# A helical minibinder against a putative pre-16S rRNA nuclease

The starting design was a 64-residue minibinder that laid two helices against a bacterial putative pre-16S rRNA nuclease.

Target sequence: MNIGRWLGIDFGSKHVGVAICDELGMFAHPFTTLDARPRDRLLAELLHIAALEDVVGYVVGLPLNMNGSEGRAAALTREFAEQLRQASPRAVELVDERLSSWEAEGKLIAAKMKPSRRREKVHEVAAQVILHSFLERRKAALKAASGPGDEEE

Starting design: DRIRAIVEEFREMFQEMLDYYARKRREAEGRGEAAVEKVDRSARRDFRYLVEHFIDALEEALAQ

Co-folded model of the target and the binder:
Amino acid sequence: MNIGRWLGIDFGSKHVGVAICDELGMFAHPFTTLDARPRDRLLAELLHIAALEDVVGYVVGLPLNMNGSEGRAAALTREFAEQLRQASPRAVELVDERLSSWEAEGKLIAAKMKPSRRREKVHEVAAQVILHSFLERRKAALKAASGPGDEEE
Amino acid sequence: DRIRAIVEEFREMFQEMLDYYARKRREAEGRGEAAVEKVDRSARRDFRYLVEHFIDALEEALAQ
Repeated sequence: MNIGRWLGIDFGSKHVGVAICDELGMFAHPFTTLDARPRDRLLAELLHIAALEDVVGYVVGLPLNMNGSEGRAAALTREFAEQLRQASPRAVELVDERLSSWEAEGKLIAAKMKPSRRREKVHEVAAQVILHSFLERRKAALKAASGPGDEEE
Repeated sequence: DRIRAIVEEFREMFQEMLDYYARKRREAEGRGEAAVEKVDRSARRDFRYLVEHFIDALEEALAQ
């Protein structure tokens, strides 16, 4: 099964974290941090990265409220995702950040980094967690499709 | 402990990636040289990211 190479995106008001995965979908790797503004430059940089790295799609974290409702952050993220979808022929997927336990995982990953790198890399680590969550879900979906009878217990 | 775990994870992922790309390369050989070049290019990218990933992990472990 070939998942293809994806970019994970942690969209923020000032900074956008980017992570990338291998073609097999085995791991997410922090990649870079971009400025969120101006928006047209952000989009151009993402398209450039996707072309250079032969990426098939983007995964954008959707910051829902704990009760599942959408606040301002989720609305801004959906606007960004739509802008990206309009600018690129590549797939754009949204991932519900509540389901990944990403905050605890991100803190654990960040705690393993040097203090100076942590300050610069926190956004990339957040993107890494988002992408990891997507990869795990996609692998589970592909496994279910390939062997439905063995997995029904 | 930490370093041992990092090395073990790297070994496992490295072997899986080798097996994957060895298979893809064999399949591509039946389709011609351009297909093989495409597989090799993808392999180079993925192995580079794998190495960078584990170098970062080791540097973090050694800083402690």

On the binder's first helix, Met13, Glu16 and Met17 gathered around target Met26, while Tyr20 and Lys24 made polar contacts with target Glu23 in the same loop. On its second helix, Tyr49, Leu50 and His53 lay against target Phe27, and Asp46 formed a salt bridge with target Arg5.

All structures and changes in binding described here came from computation, not experiment. Each new design was made from, and compared with, the best one so far, called the working design.

## The target's Glu23 loop and its surroundings

The replacements E16I and H53R together left predicted binding about the same. Glu16 had rested against target Leu24 and Met26, whereas isoleucine only grazed Leu24. Arg53 kept the histidine's contact with target Phe27 and also reached His29. The two effects may have offset each other, and neither replacement was kept.

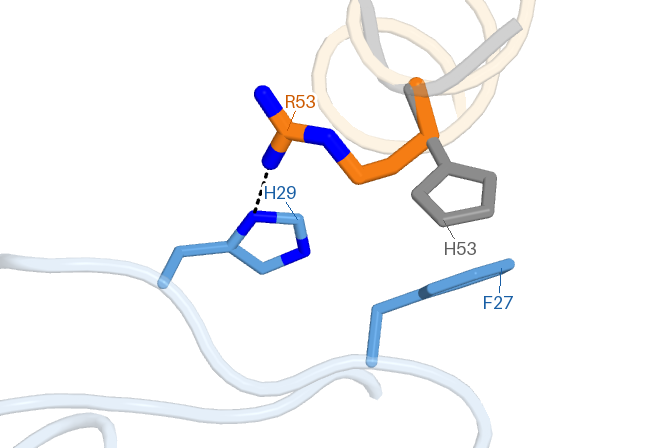
H53R beside target Phe27 and His29, with the old binder laid onto the new pose, the old side chain gray, the new one orange and target residues blue. Here and below, any dashes link polar atoms that lie close in one sampled model; some don't hold up in repeat predictions, and the text doesn't count them.

Combining Y20D with K24E produced a large predicted loss. Tyr20 had covered target Glu23 and Leu24 and hydrogen-bonded to Glu23, which also formed a salt bridge with binder Lys24. The variant could not be placed reliably, plausibly because two favorable partners of an acidic residue had become acids themselves.

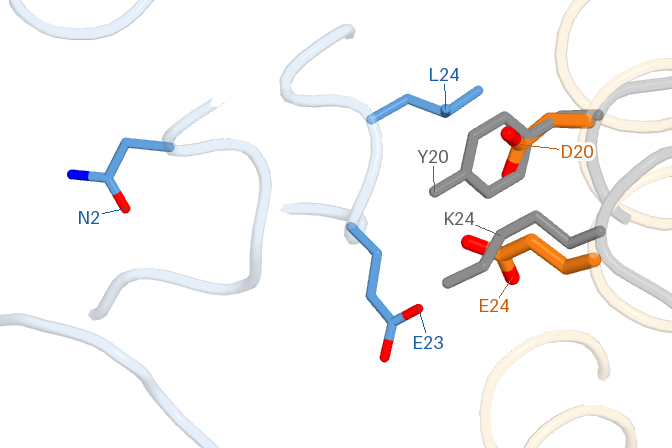
Y20D and K24E with target Asn2, Glu23 and Leu24.

D46S alone gave a large predicted loss. Besides pairing with target Arg5, Asp46 had touched Asp22 and hydrogen-bonded to the backbone of Glu23. No dependable pose emerged with serine, suggesting that a short, neutral hydroxyl group could not stand in for the carboxylate.

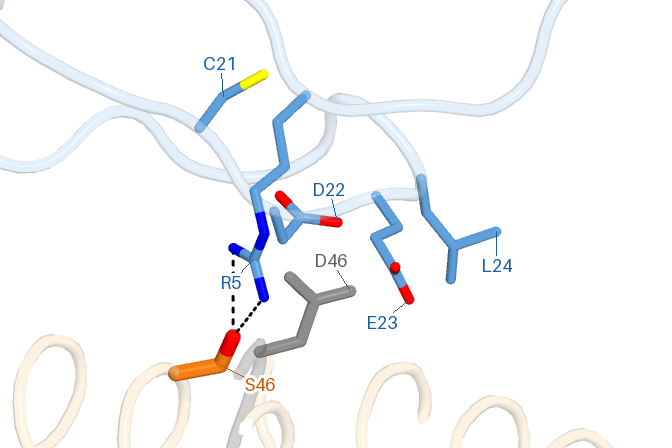
D46S with target Arg5 and residues Cys21 to Leu24.

With S42A, the prediction was essentially unchanged. Serine and alanine both made only glancing contact with target Arg5 and Glu23, so the hydroxyl appeared to contribute little in this setting. The working design retained serine.

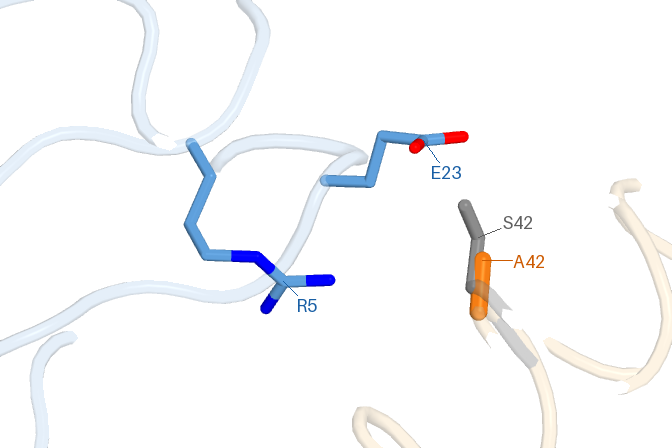
S42A near target Arg5 and Glu23.

The pair Y21R and E60D brought a predicted loss. Tyr21 had merely brushed the target loop; arginine formed a salt bridge with target Glu23 but approached the like charge of Arg5. Binder Lys24 lost its own bridge to Glu23, although Ser42 gained a hydrogen bond to target Arg5. The shorter Asp60 gave up the contact with target Lys112. The new bridge thus seemed to displace an existing one, though either replacement could have caused the loss.

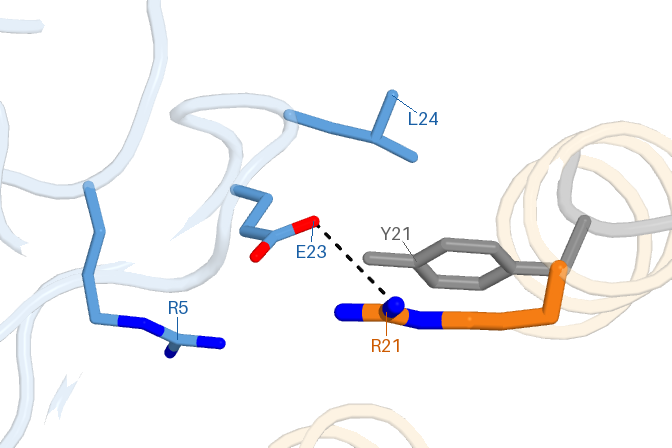
Y21R with target Arg5, Glu23 and Leu24.

## The site between target Arg5 and Asp22

A design carrying E16R and D46E showed a predicted loss. Arg16 still touched target Met26 but no longer Leu24. Glu46 preserved the salt bridge with target Arg5 yet lacked the hydrogen bond to the Glu23 backbone. The extra methylene may have carried the carboxylate out of position, although its effect was not isolated.

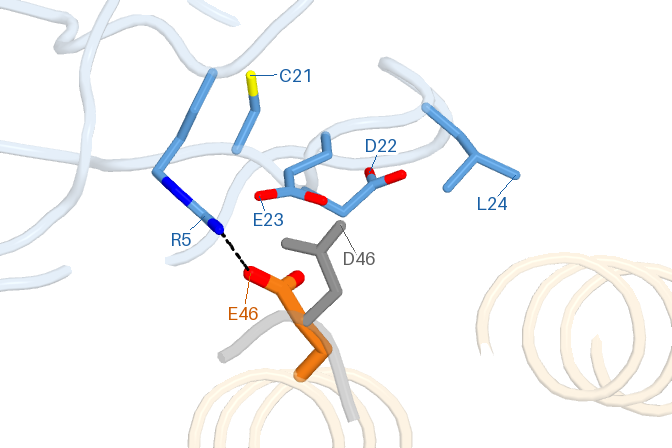
D46E with target Arg5, Asp22 and Glu23.

When D46E was paired instead with Q64K, the predicted loss was large. The binder's terminal Gln64 had made no lasting target contact, and the variant had no trustworthy pose. Glu46 was the common suspect in both designs, but the contacts did not explain why this one fared worse.

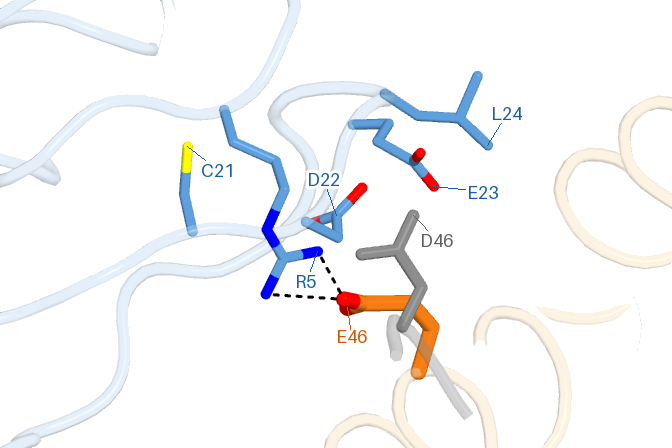
D46E alongside target Arg5 and residues Cys21 to Leu24.

D46G caused a large predicted loss, and the binder's placement became uncertain. Glycine offered no side chain to engage target Arg5 or the Glu23 backbone, and its flexibility may also have weakened the second helix.

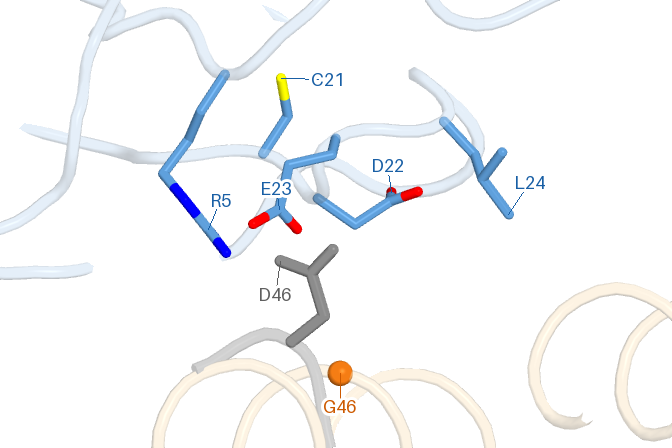
D46G near target Arg5, Asp22 and Glu23.

Introducing D46S together with L50F also led to a large predicted loss. Leu50 had lain against target Phe27, but no reliable pose showed what a phenylalanine would do there. D46S alone had already been very costly, and the larger hydrophobic side chain did not rescue it.

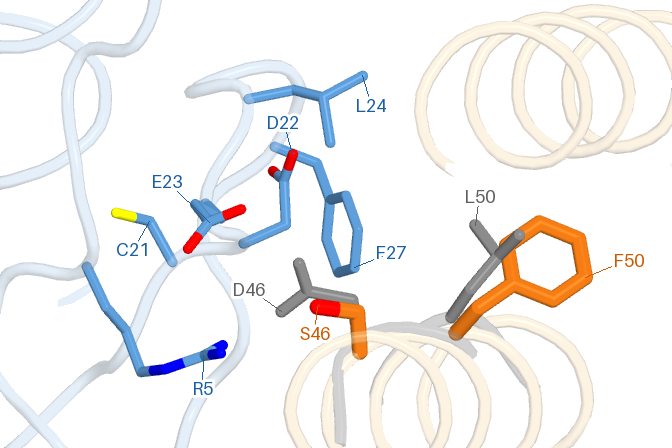
D46S and L50F laid onto the earlier design's pose, with target Arg5, Asp22, Glu23 and Phe27.

## The surface around target Leu24, Met26 and Phe27

Y20S with H53Q resulted in a predicted loss. Ser20 still touched target Leu24 but lost the tyrosine's hydrogen bond and packing with Glu23, while Gln53 stayed against target Phe27. The binder shifted: its Lys24 settled against target Glu23, but Met17, Arg45 and Tyr49 parted from target Met26, Glu53 and Ile20, respectively. The tyrosine ring may have helped seat both helices, though H53Q could have contributed.

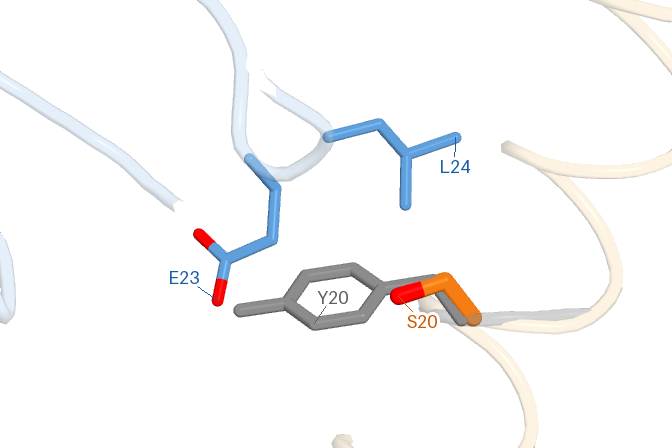
Y20S with target Glu23 and Leu24, the old binder laid onto the new pose.

E16D and E52A yielded no appreciable predicted change and were not retained. Asp16 only skimmed target Leu24 and Met26, where glutamate had made fuller contact, and binder position 52 remained at the fringe of target His29. Binder Met17 gained contact with target Phe27. Neither glutamate appeared essential in this design.

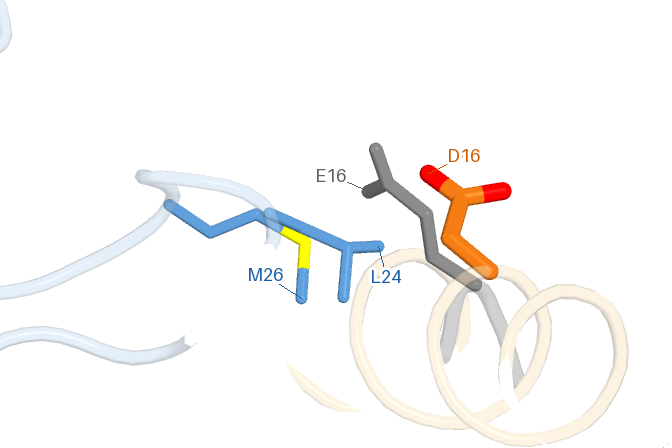
E16D beside target Leu24 and Met26.

The single replacement M17K gave a predicted loss. Methionine had fitted against target Asp22 and Met26; lysine formed a salt bridge with Asp22 but lost that packing. The ion pair probably did not repay the lost nonpolar contact and the cost of drawing a charge away from water.

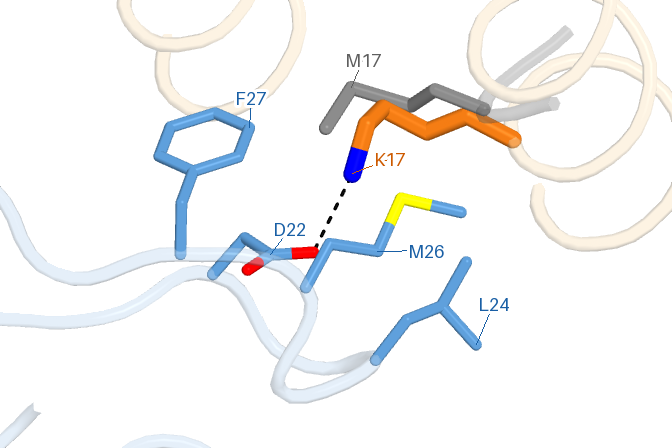
M17K with target Asp22, Leu24, Met26 and Phe27.

For R45D combined with Y49I, a large loss was predicted. Arg45 had lain against target Glu53, and aspartate put a negative charge beside that acid. Ile49 retained the contacts with target Phe27 and His29 but, unlike tyrosine, did not reach Ile20. Repulsion and shorter reach could both have mattered.

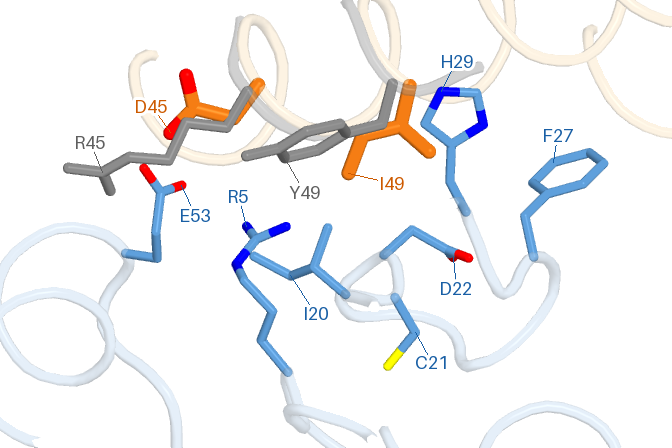
Y49I and R45D with target Ile20, Phe27, His29 and Glu53.

D46L incurred a large predicted loss and left no well-defined complex. Leucine resembles aspartate in its branched shape but can neither pair with target Arg5 nor accept a hydrogen bond from the target backbone. Filling the space was apparently insufficient.

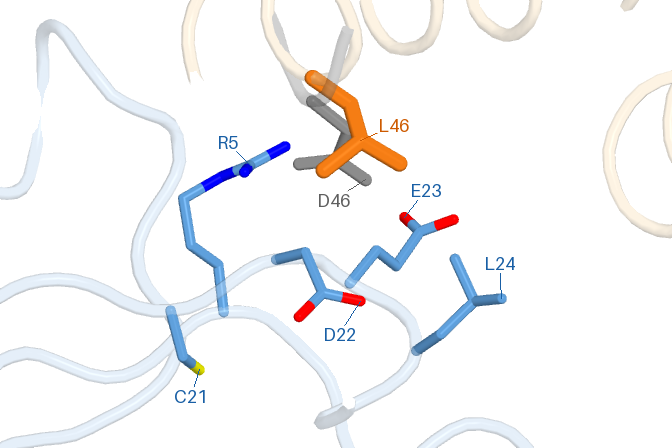
D46L laid onto the earlier design's pose, near target Arg5, Asp22 and Glu23.

M13F was roughly neutral in the prediction. Phenylalanine met target Met26 and Phe27 as methionine had, and binder Met17 picked up a contact with Phe27. The site seemed to accept either hydrophobic side chain, and the working design kept methionine.

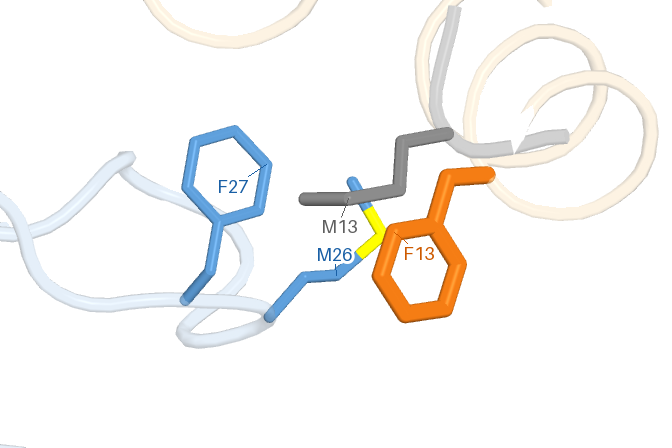
M13F beside target Met26 and Phe27.

Together, D46Y and R48Y produced a large predicted loss, with no convincing placement on the target. Binder Arg48 had lacked a stable target contact, so the likelier cause was the exchange of the compact Asp46 carboxylate for a bulky neutral ring, consistent with the other replacements there.

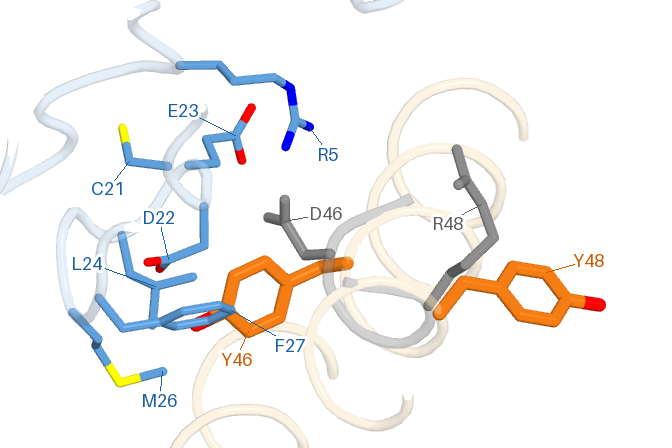
D46Y and R48Y laid onto the earlier design's pose, with target Arg5, Asp22, Glu23 and Phe27.

## The region from target His29 to Glu53

H53L gave a predicted gain. Histidine had contacted target Phe27, whereas leucine lay against both Phe27 and His29. On the binder's first helix, Met17 took over from Met13 in touching target Phe27. Arginine at position 53 had reached the same two rings without a net benefit, albeit alongside E16I, so leucine's nonpolar, helix-favoring character may have mattered more than reach alone. This became the working design.

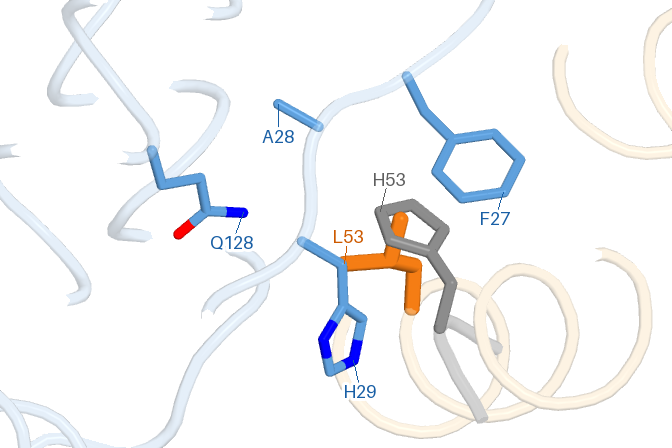
H53L with target Phe27, Ala28, His29 and Gln128.

On that background, R45K and Y49R brought a further predicted gain. Lys45 kept the packing and salt bridge that Arg45 made with target Glu53 in the working design, and added a hydrogen bond to the backbone of target Leu52. Arg49 preserved the tyrosine's contacts with target Ile20, Phe27 and His29 and formed its own bridge to Glu53, despite the nearby positive charge of target Arg5.

Elsewhere, binder Ser42 gained a hydrogen bond to target Arg5, and Glu16 lost contact with target Leu24. Arginine's long side chain seemed to supply both packing and a complementary charge, although the gain could not be assigned to either replacement alone. Both were carried forward.

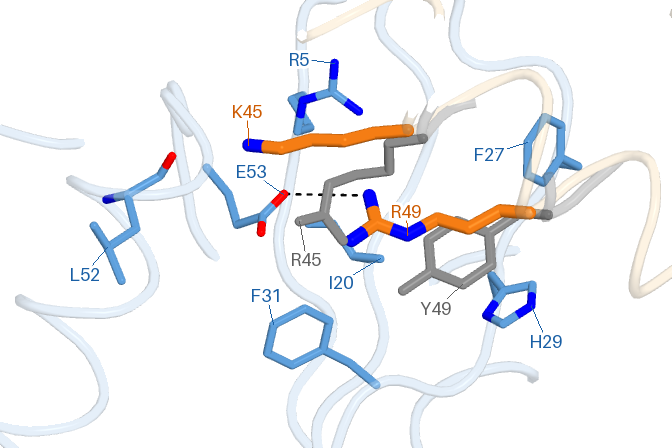
Y49R and R45K with target Arg5, Ile20, Phe27, His29, Leu52 and Glu53.

Adding S42K and K45D led to a large predicted loss, and neither was kept. Ser42 had hydrogen-bonded to target Arg5 and Glu23, and Lys45 had engaged target Leu52 and Glu53. The variant's pose was unreliable, but lysine near target Arg5 and aspartate near target Glu53 would each be expected to meet repulsion.

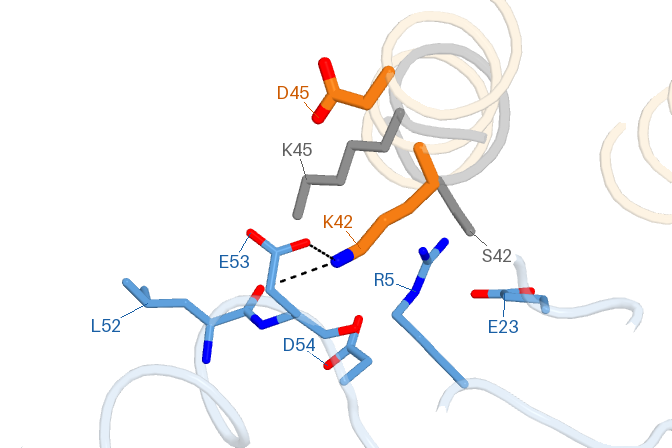
S42K and K45D with target Arg5, Glu23, Leu52, Glu53 and Asp54.

## The interface as a whole

The best design overall carried R45K, Y49R and H53L. It showed a large predicted gain over the start, and its interface was modelled with confidence.

Final design: DRIRAIVEEFREMFQEMLDYYARKRREAEGRGEAAVEKVDRSARKDFRRLVELFIDALEEALAQ

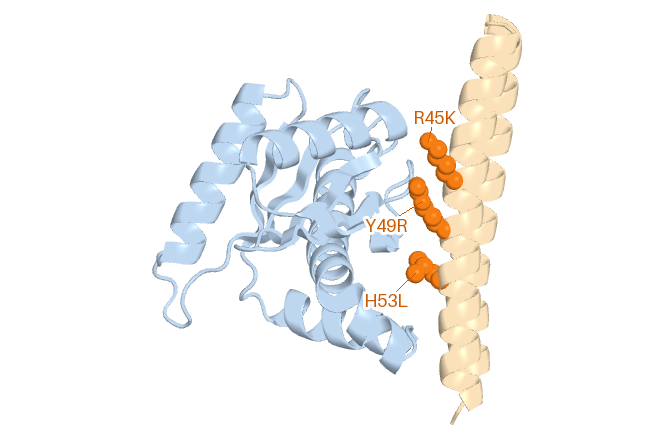
The whole final complex, with the target pale blue, the binder pale orange and side chains that differ from the start as orange spheres.

Most consistently, the predictions favored aspartate at binder position 46, linking target Arg5 with the Glu23 backbone. Its closeness to target Asp22 looked unfavorable, yet every design that replaced it showed a predicted loss, including those with glutamate.

Around target Met26, Phe27 and His29, the predictions favored nonpolar contact from binder Met17 and Leu53, accompanied by Leu50, with methionine or phenylalanine tolerated at position 13. The target's acids were best served by binder Tyr20 and Lys24 at Glu23, and by binder Lys45 and Arg49 at Glu53, with position 49 long enough to reach target Ile20. Outlying salt bridges joined binder Glu9, Lys38, Asp56 and Glu59 to target Lys112, Asp54, Arg117 and Lys114, respectively, but their value was untested.

The predictions disfavored designs that put acids opposite target Glu23 or Glu53, shortened the side chains at binder positions 20 or 49, or traded the packing of Met17 for a salt bridge. They favored a new charge pair where the existing packing and polar anchors were largely preserved.